The target is a cell wall-associated NlpC family hydrolase from Kribbella, possibly just one domain of it.

Target sequence: MPTDHGGRLPGADEAVPRALRLVGSHGYYQLCARLAANIWGRPRAGYFSAAEQWRHMIATSQAHLRDRQPPTGALVFWDTGGPYGHVATYVGNGRIVSNDIGDSVPGEGGVYLVDFGVIESKWGATYLGWAPPSYPTT

The starting binder is a helical, 74-residue minibinder: HVSREELRRIVDRMIDLYFDGRHYELAAYAKRELPGLSPRLFEEVLSVLRAHVHKGLTAEQALERVREVVRRMR

Predicted structure:
């Protein structure tokens, strides 16, 4: 049984069940930052892209660079080789909730519970690290 | 050229798409509404939107800065 070595973030007891309830839904094609924000109770993404969000986490000293043991609830980030990156929510036990990764055809925008490493292995993305769900007001 | 009133509506929509993380939709919208906007100038527009959303630039200041960028599209 994988253990959660990074602990849990404040609010994870609400966010993780919300993430799990979203698994199997659609409408999140290319909207990873919005999905992460919705999981944390925000109606809007609050950032233009995962890459912008990650840069802001670095700029505000909230980024945990290349740390592969995020706490439950953490936002986890990848460089996808494009301008926008990817973000997903870590839900513990080596698993993430992410959009698009399990789409059988492009455009489905599904929400999936997958292993932490699937973004790297399936998309060839580079893991950047994790950050707390810090969002602008309104 | 685009009137100030029309640009205000375009910029307000771009701010909305920016804040909601709809990056592919924002790019498509800008290309449709501001067809002379080169990729370099589009990056300048994004920088203005970022300043508005995250750095305290007012909506009016953002509009004026985007107007300056749009004046350079040909």
């Amino acid at each position: 049984m994988p253990t959660d070595h990074g602990g849990r973030l404040p609010g994870a007891d609400e966010a993780v069940p919300r993430a799990l309830r979203l698994v199997g839904s659609h409408g999140y094609y290319q909207l990873c930052a919005r999905l992460a924000a919705n999981i944390w109770g925000r109606p809007r993404a609050g950032y233009f892209s995962a890459a912008e969000q990650w840069r802001h986490m670095i700029a505000t000293s909230q980024a945990h660079l290349r740390d592969r043991q995020p706490p439950t609830g953490a936002l986890v980030f990848w460089d996808t080789g494009g301008p926008y990156g990817h973000v997903a929510t870590y839900v513990g036990n080596g698993r993430i909730v992410s959009n698009d990764i399990g789409d059988s055809v492009p455009g489905e925008g599904g929400v999936y519970l997958v292993d932490f490493g699937v973004i790297e292995s399936k998309w060839g993305a580079t893991y950047l690290g994790w950050a707390p769900p810090s969002y602008p007001t309104t | 050229h685009v009137s100030r009133e029309e640009l205000r509506r375009i910029v307000d929509r771009m701010i909305d798409l920016y804040f909601d993380g709809r990056h592919y939709e924002l790019a498509a919208y800008a290309k449709r509404e501001l067809p002379g906007l080169s990729p370099r100038l589009f990056e300048e527009v994004l920088s203005v939107l970022r300043a508005h959303v995250h750095k305290g630039l007012t909506a009016e200041q953002a509009l004026e800065r985007v107007r300056e960028v749009v004046r350079r599209m040909r």

The site is mostly loops, including target Gln30, Leu31, Tyr84 and the stretch from Arg44 to Ser49, with Arg34 and Glu52 in helices. All structures and outcomes here are computed predictions, judged at the interface, rather than measurements. Every edit is to the binder, and each mutant is compared with the working design, the best so far.

## Mutant 1

Q: Binder Arg22 rests on target Leu31, His23 on target Phe48, Ser49 and Tyr84, and His54 on target Tyr47. What does p.Arg22Tyr/p.His23Gly/p.His54Arg do?

A: The calculation favors it, and it becomes the working design. Tyr22 keeps the Leu31 contact, Gly23 makes a backbone hydrogen bond with target Phe48, and Arg54 forms a salt bridge with target Glu52. Losing a side chain at 23 may let the backbones approach, but no edit can be credited alone.

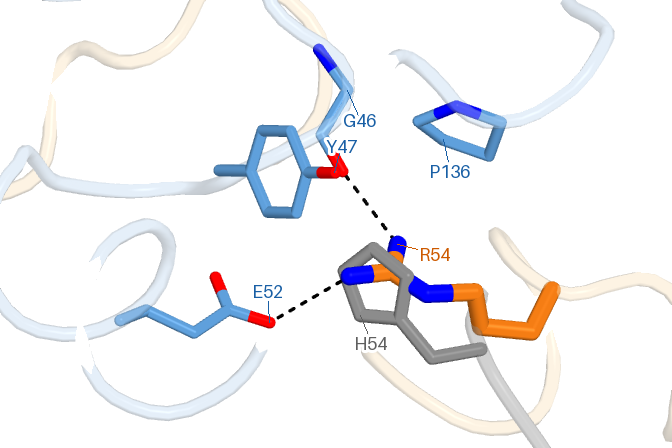
The p.His54Arg edit near target Tyr47 and Glu52, with the old side chain gray, the new one orange and target residues blue. Dashes in these pictures mark polar contacts in a single prediction; the description keeps to bonds found in a majority of the models.

## Mutant 2

Q: Binder Arg50 grazes target Glu52, while Arg54 pairs with it. How does p.Arg50Ile/p.Arg54Lys fare?

A: It is strongly disfavored, with no reliable placement on the target. Lysine keeps the charge but may not reproduce arginine's reach and forked hydrogen bonding; isoleucine also removes a nearby positive charge.

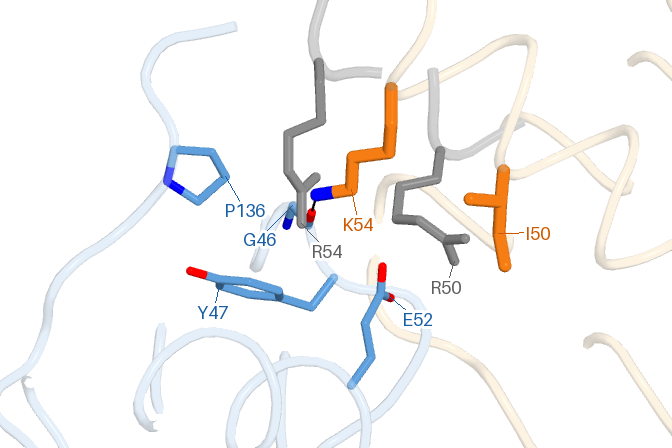
The p.Arg50Ile/p.Arg54Lys edits near target Tyr47 and Glu52.

## Mutant 3

Q: Tyr24, in the binder's second helix, lies against target Gln30 and Tyr84. What about p.Tyr24Phe?

A: The calculation disfavors it. Phe24 keeps both contacts, while binder Phe19 loses touch with target Thr138. The contacts offer no clear explanation.

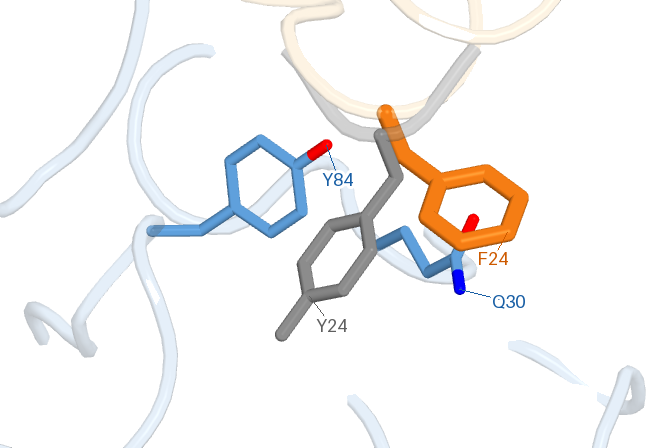
The p.Tyr24Phe edit beside target Gln30 and Tyr84.

## Mutant 4

Q: Binder Phe19 packs against target Arg44, Gly46 and Thr138, and Ala27 just brushes target Tyr84. What follows from p.Phe19Tyr/p.Ala27Thr?

A: This pair is strongly favored and joins the working design. Tyr19 packs only against Arg44, retaining backbone bonds to target Ala45 and Gly46. Thr27 hydrogen-bonds to Tyr84, a plausible source of the gain, though neither edit is tested alone.

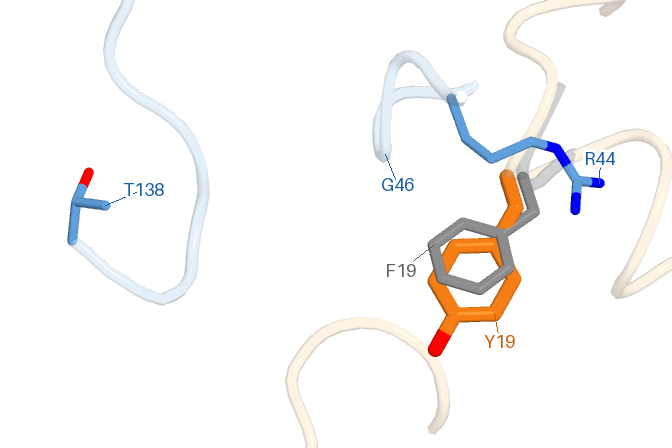
The p.Phe19Tyr edit near target Arg44, Gly46 and Thr138.

## Mutant 5

Q: Binder Tyr22 covers target Leu31, Tyr24 meets target Gln30 and Tyr84, and Leu46 touches target Phe48. What happens with p.Tyr22Arg/p.Tyr24Glu/p.Leu46Asp?

A: The mutant is heavily disfavored, and its position is uncertain. Three packing residues become charged, probably a costly change beside the greasy Leu31 and Phe48.

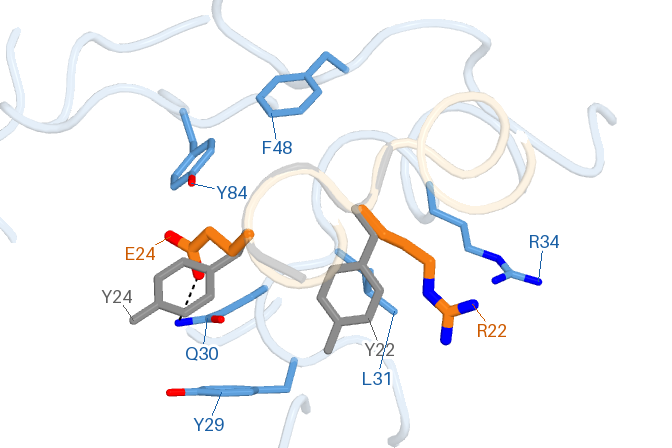
The p.Tyr22Arg/p.Tyr24Glu edits near target Gln30, Leu31 and Tyr84.

## Mutant 6

Q: Binder Leu26 and Leu46 reach target Phe48 from separate helices. How is p.Leu26Met/p.Leu46Phe received?

A: The calculation strongly disfavors it and finds no trustworthy arrangement. Both replacements are hydrophobic, which suggests that shape also matters around Phe48.

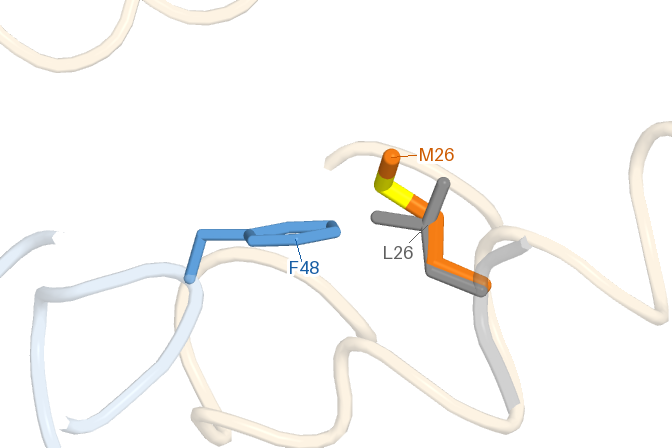
The p.Leu26Met edit beside target Phe48.

## Mutant 7

Q: Binder Tyr18 packs against target Tyr47 and Phe48 and hydrogen-bonds to target Glu52; Tyr19 leans on target Arg44. What comes of p.Tyr18His/p.Tyr19Phe?

A: It is disfavored by a wide margin, with no dependable pose. Phe19 was accommodated earlier, so suspicion falls on His18, perhaps too short to both pack and reach Glu52.

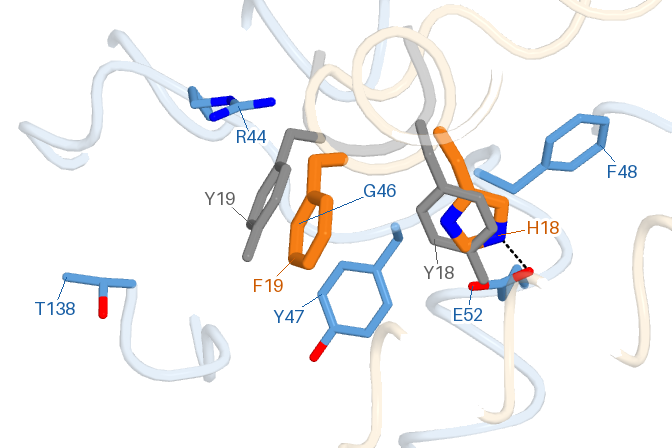
The p.Tyr18His/p.Tyr19Phe edits near target Arg44, Tyr47, Phe48 and Glu52.

## Mutant 8

Q: Leu46, in the binder's third helix, contacts target Phe48. What does p.Leu46Tyr do?

A: It is sharply disfavored. Tyr46 still touches Phe48, so no lost contact explains this; a larger, more polar ring may fit leucine's space poorly.

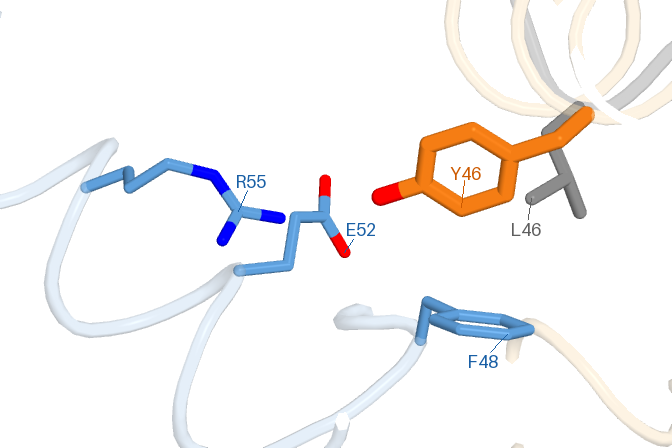
The p.Leu46Tyr edit near target Phe48, Glu52 and Arg55.

## Mutant 9

Q: Binder Tyr19 touches target Arg44, Asp20 forms salt bridges with target Arg34 and Arg44, and Arg50 skims target Glu52. What about p.Tyr19Phe/p.Asp20Gly/p.Arg50Ala?

A: The calculation weighs heavily against it and cannot place it confidently. Removing the acid between two arginines is a likely cause, although glycine could also loosen the helix and the other edits may contribute.

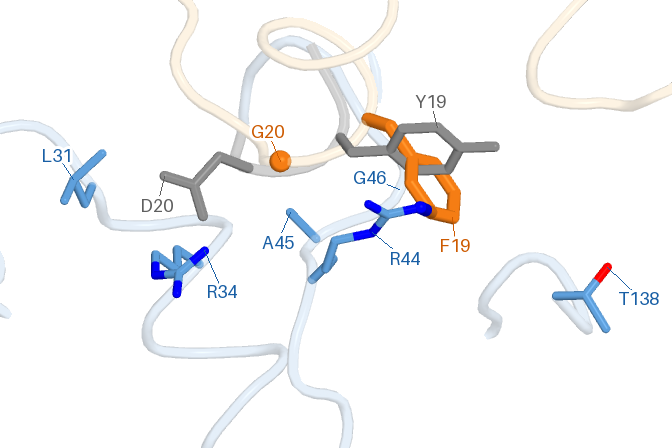
The p.Tyr19Phe/p.Asp20Gly edits near target Arg34 and Arg44.

## Mutant 10

Q: Tyr22, in the loop after the binder's first helix, sits on target Leu31. How does p.Tyr22Leu compare?

A: It is strongly disfavored. Leu22 still meets Leu31, but binder Tyr24 loses target Gln30. Tyrosine's broad ring may seat this loop better than leucine can.

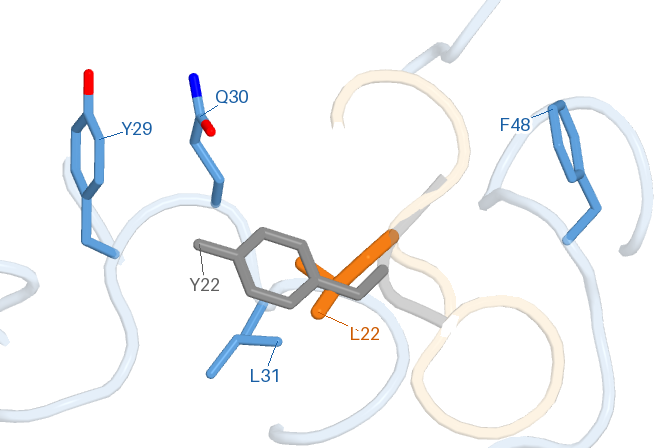
The p.Tyr22Leu edit near target Gln30 and Leu31.

## Mutant 11

Q: Binder Tyr19 packs against target Arg44 and makes backbone bonds to target Ala45 and Gly46. What is the effect of p.Tyr19Gln?

A: Favored by the calculation, it enters the working design. Gln19 preserves those contacts and adds a hydrogen bond to Arg44. A flexible amide apparently suits this arginine better than a ring does.

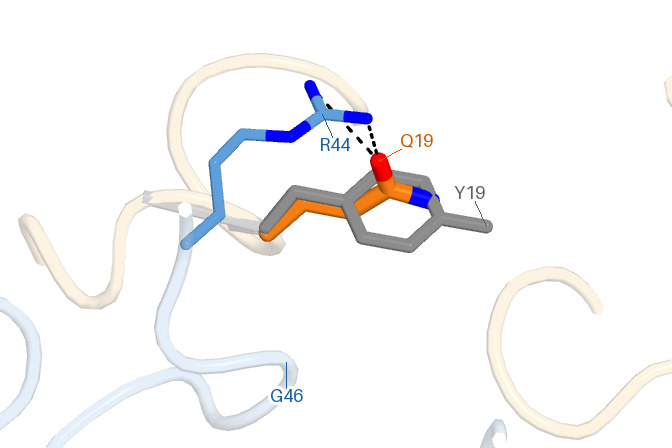
The p.Tyr19Gln edit beside target Arg44 and Gly46.

## Mutant 12

Q: Binder Asp12 and Ala62, in the first and fourth helices, have no steady target partners. What does p.Asp12Arg/p.Ala62Val bring?

A: The calculation is essentially indifferent, and the working design stands. Neither replacement makes a lasting contact, which probably explains the tolerance.

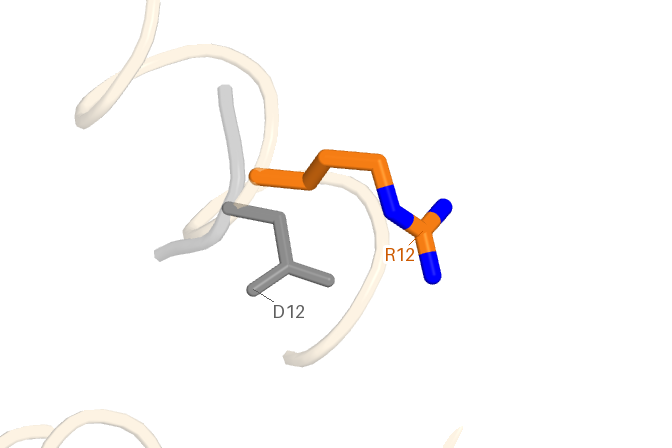
The p.Asp12Arg edit, with no target residue close enough to draw.

## Mutant 13

Q: Binder Tyr24 touches target Gln30 and Tyr84, while binder Ser47 and Ala62 lack steady contacts. How does p.Tyr24Ala/p.Ser47Ala/p.Ala62Val fare?

A: It comes out about level and is not kept. Ala24 retains only Tyr84, and the other replacements remain out of contact. Binder Arg50 gains a salt bridge with target Glu52 and Val53 meets target Pro136, possibly offsetting the loss.

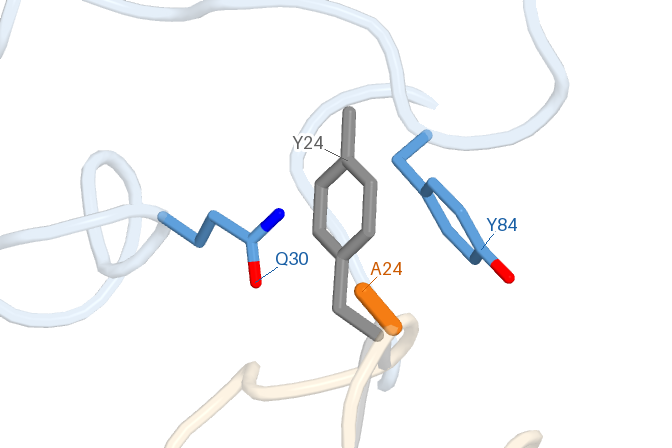
The p.Tyr24Ala edit near target Gln30 and Tyr84.

## Mutant 14

Q: Binder Gly21 makes a backbone bond with target Tyr47, and Tyr24 lies on target Gln30 and Tyr84. What happens with p.Gly21Ala/p.Tyr24Trp?

A: The pair is heavily disfavored. Those contacts survive, and Ala21 even adds one with target Ala33. The methyl may strain a tight turn, or tryptophan may be too bulky; the contacts do not decide.

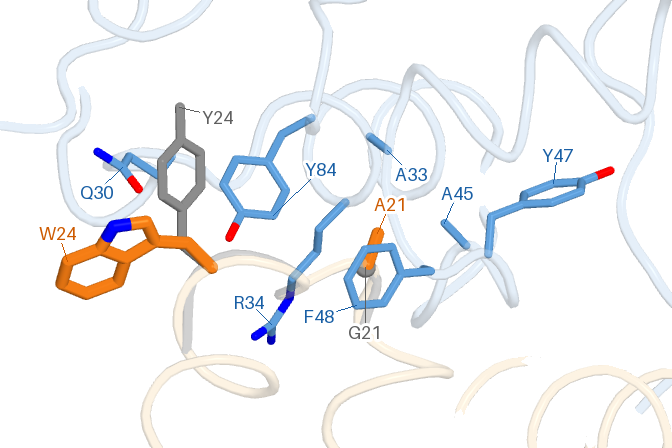
The p.Gly21Ala/p.Tyr24Trp edits near target Gln30, Ala33, Tyr47 and Tyr84.

## Mutant 15

Q: Binder Tyr18 engages target Tyr47, Phe48 and Glu52, Tyr22 covers target Leu31, and Thr27 bonds to target Tyr84. What about p.Tyr18Ile/p.Tyr22Asp/p.Thr27Val?

A: It is strongly disfavored, yielding no convincing complex. Two hydrogen-bonding hydroxyls disappear and a charge replaces the ring beside Leu31; any of these could be responsible.

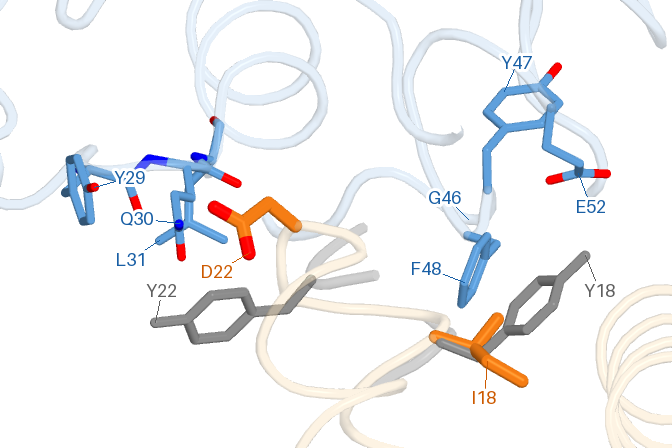
The p.Tyr18Ile/p.Tyr22Asp edits, laid onto the working design's pose, near target Leu31, Tyr47, Phe48 and Glu52.

## Mutant 16

Q: Binder Tyr24 meets target Gln30 and Tyr84, and Leu26 meets target Phe48. What does p.Tyr24Leu/p.Leu26Ile do?

A: The calculation disfavors it markedly. Leu24 keeps only Tyr84, Ile26 still touches Phe48, and binder Gln19 loses its side-chain bond to target Arg44. Isoleucine's branching near the backbone may disturb the fit, but its effect is not isolated.

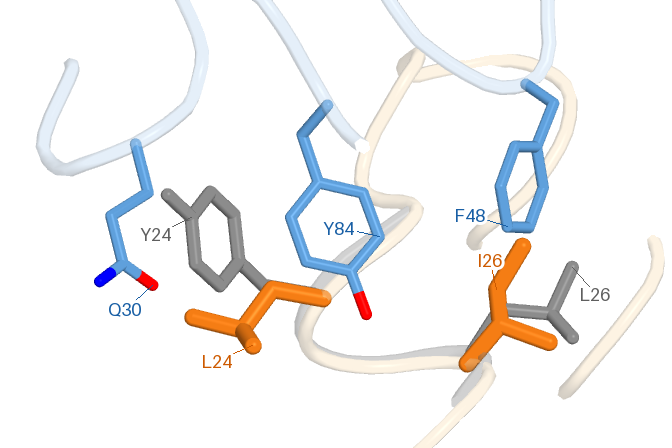
The p.Tyr24Leu/p.Leu26Ile edits near target Gln30, Phe48 and Tyr84.

## Mutant 17

Q: With binder Tyr24 against target Gln30 and Tyr84, what does p.Tyr24Ala do alone?

A: It is neither favored nor disfavored, and is not adopted. Ala24 keeps Tyr84, and binder Asp20 gains packing against target Arg44. The ring seems dispensable, leaving phenylalanine's earlier setback unexplained.

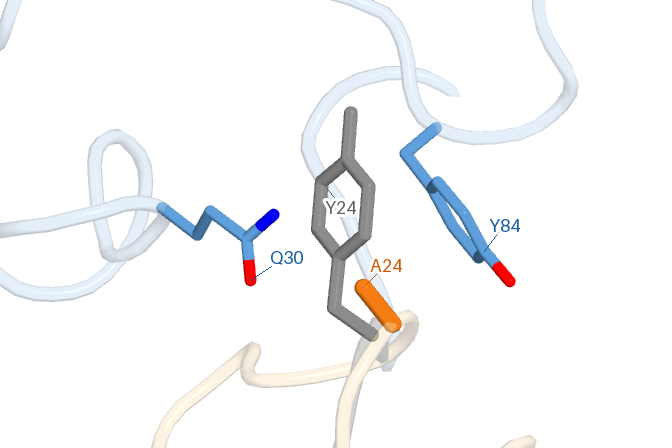
The p.Tyr24Ala edit beside target Gln30 and Tyr84.

## Mutant 18

Q: Ala59, in the binder's fourth helix, has no steady target contact. What follows from p.Ala59Asp?

A: Little changes in the calculation, so the working design stays. Asp59 finds no partner either, and a new bond from binder Lys55 to the backbone of target Thr138 brings no clear benefit.

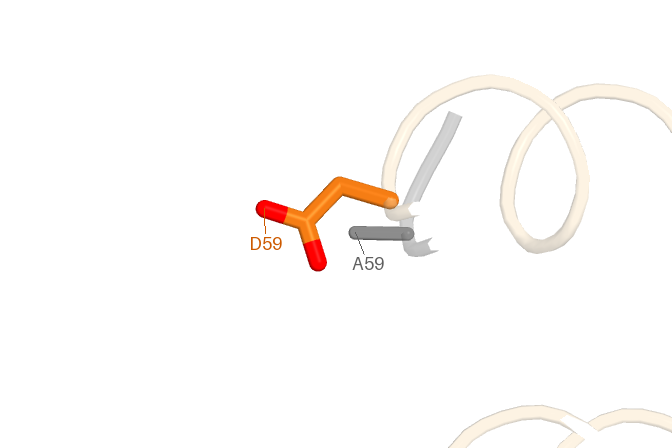
The p.Ala59Asp edit, with no target residue near enough to show.

## The resulting design

The overall best is mutant 11, carrying p.Phe19Gln/p.Arg22Tyr/p.His23Gly/p.Ala27Thr/p.His54Arg. It is strongly favored over the start, with a confidently predicted interface.

Final sequence: HVSREELRRIVDRMIDLYQDGYGYELTAYAKRELPGLSPRLFEEVLSVLRAHVRKGLTAEQALERVREVVRRMR

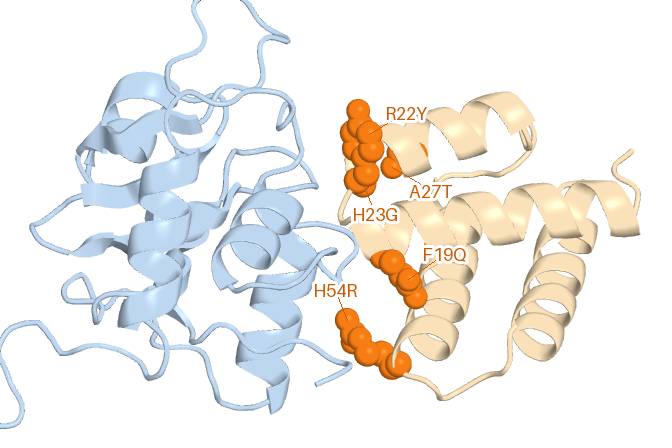
The final complex, with the target pale blue, the binder pale orange and side chains that differ from the start as orange spheres.

The predictions favor a binder whose Gln19, Gly21 and Gly23 pair backbone to backbone with target Ala45 through Phe48. Around target Phe48 they favor leucines at binder positions 26 and 46, plus Tyr18, which also reaches target Glu52. Binder Tyr22 supplies a ring for target Leu31, and Thr27 a hydroxyl for target Tyr84. Binder Asp16 and Gln19 meet target Arg44, Asp20 meets target Arg34, and Arg54 meets target Glu52.

Single edits support Gln19, Tyr22 and Leu46 most directly; the other preferences rest on combined edits or modelled contacts. Binder position 24 accepts tyrosine or alanine, and the changes tried at 12, 47, 59 and 62 appear to matter little. The predictions argue against enlarging or reshaping the leucines around target Phe48, putting charges on hydrophobic contacts, and stripping away the partners of the target's charged residues.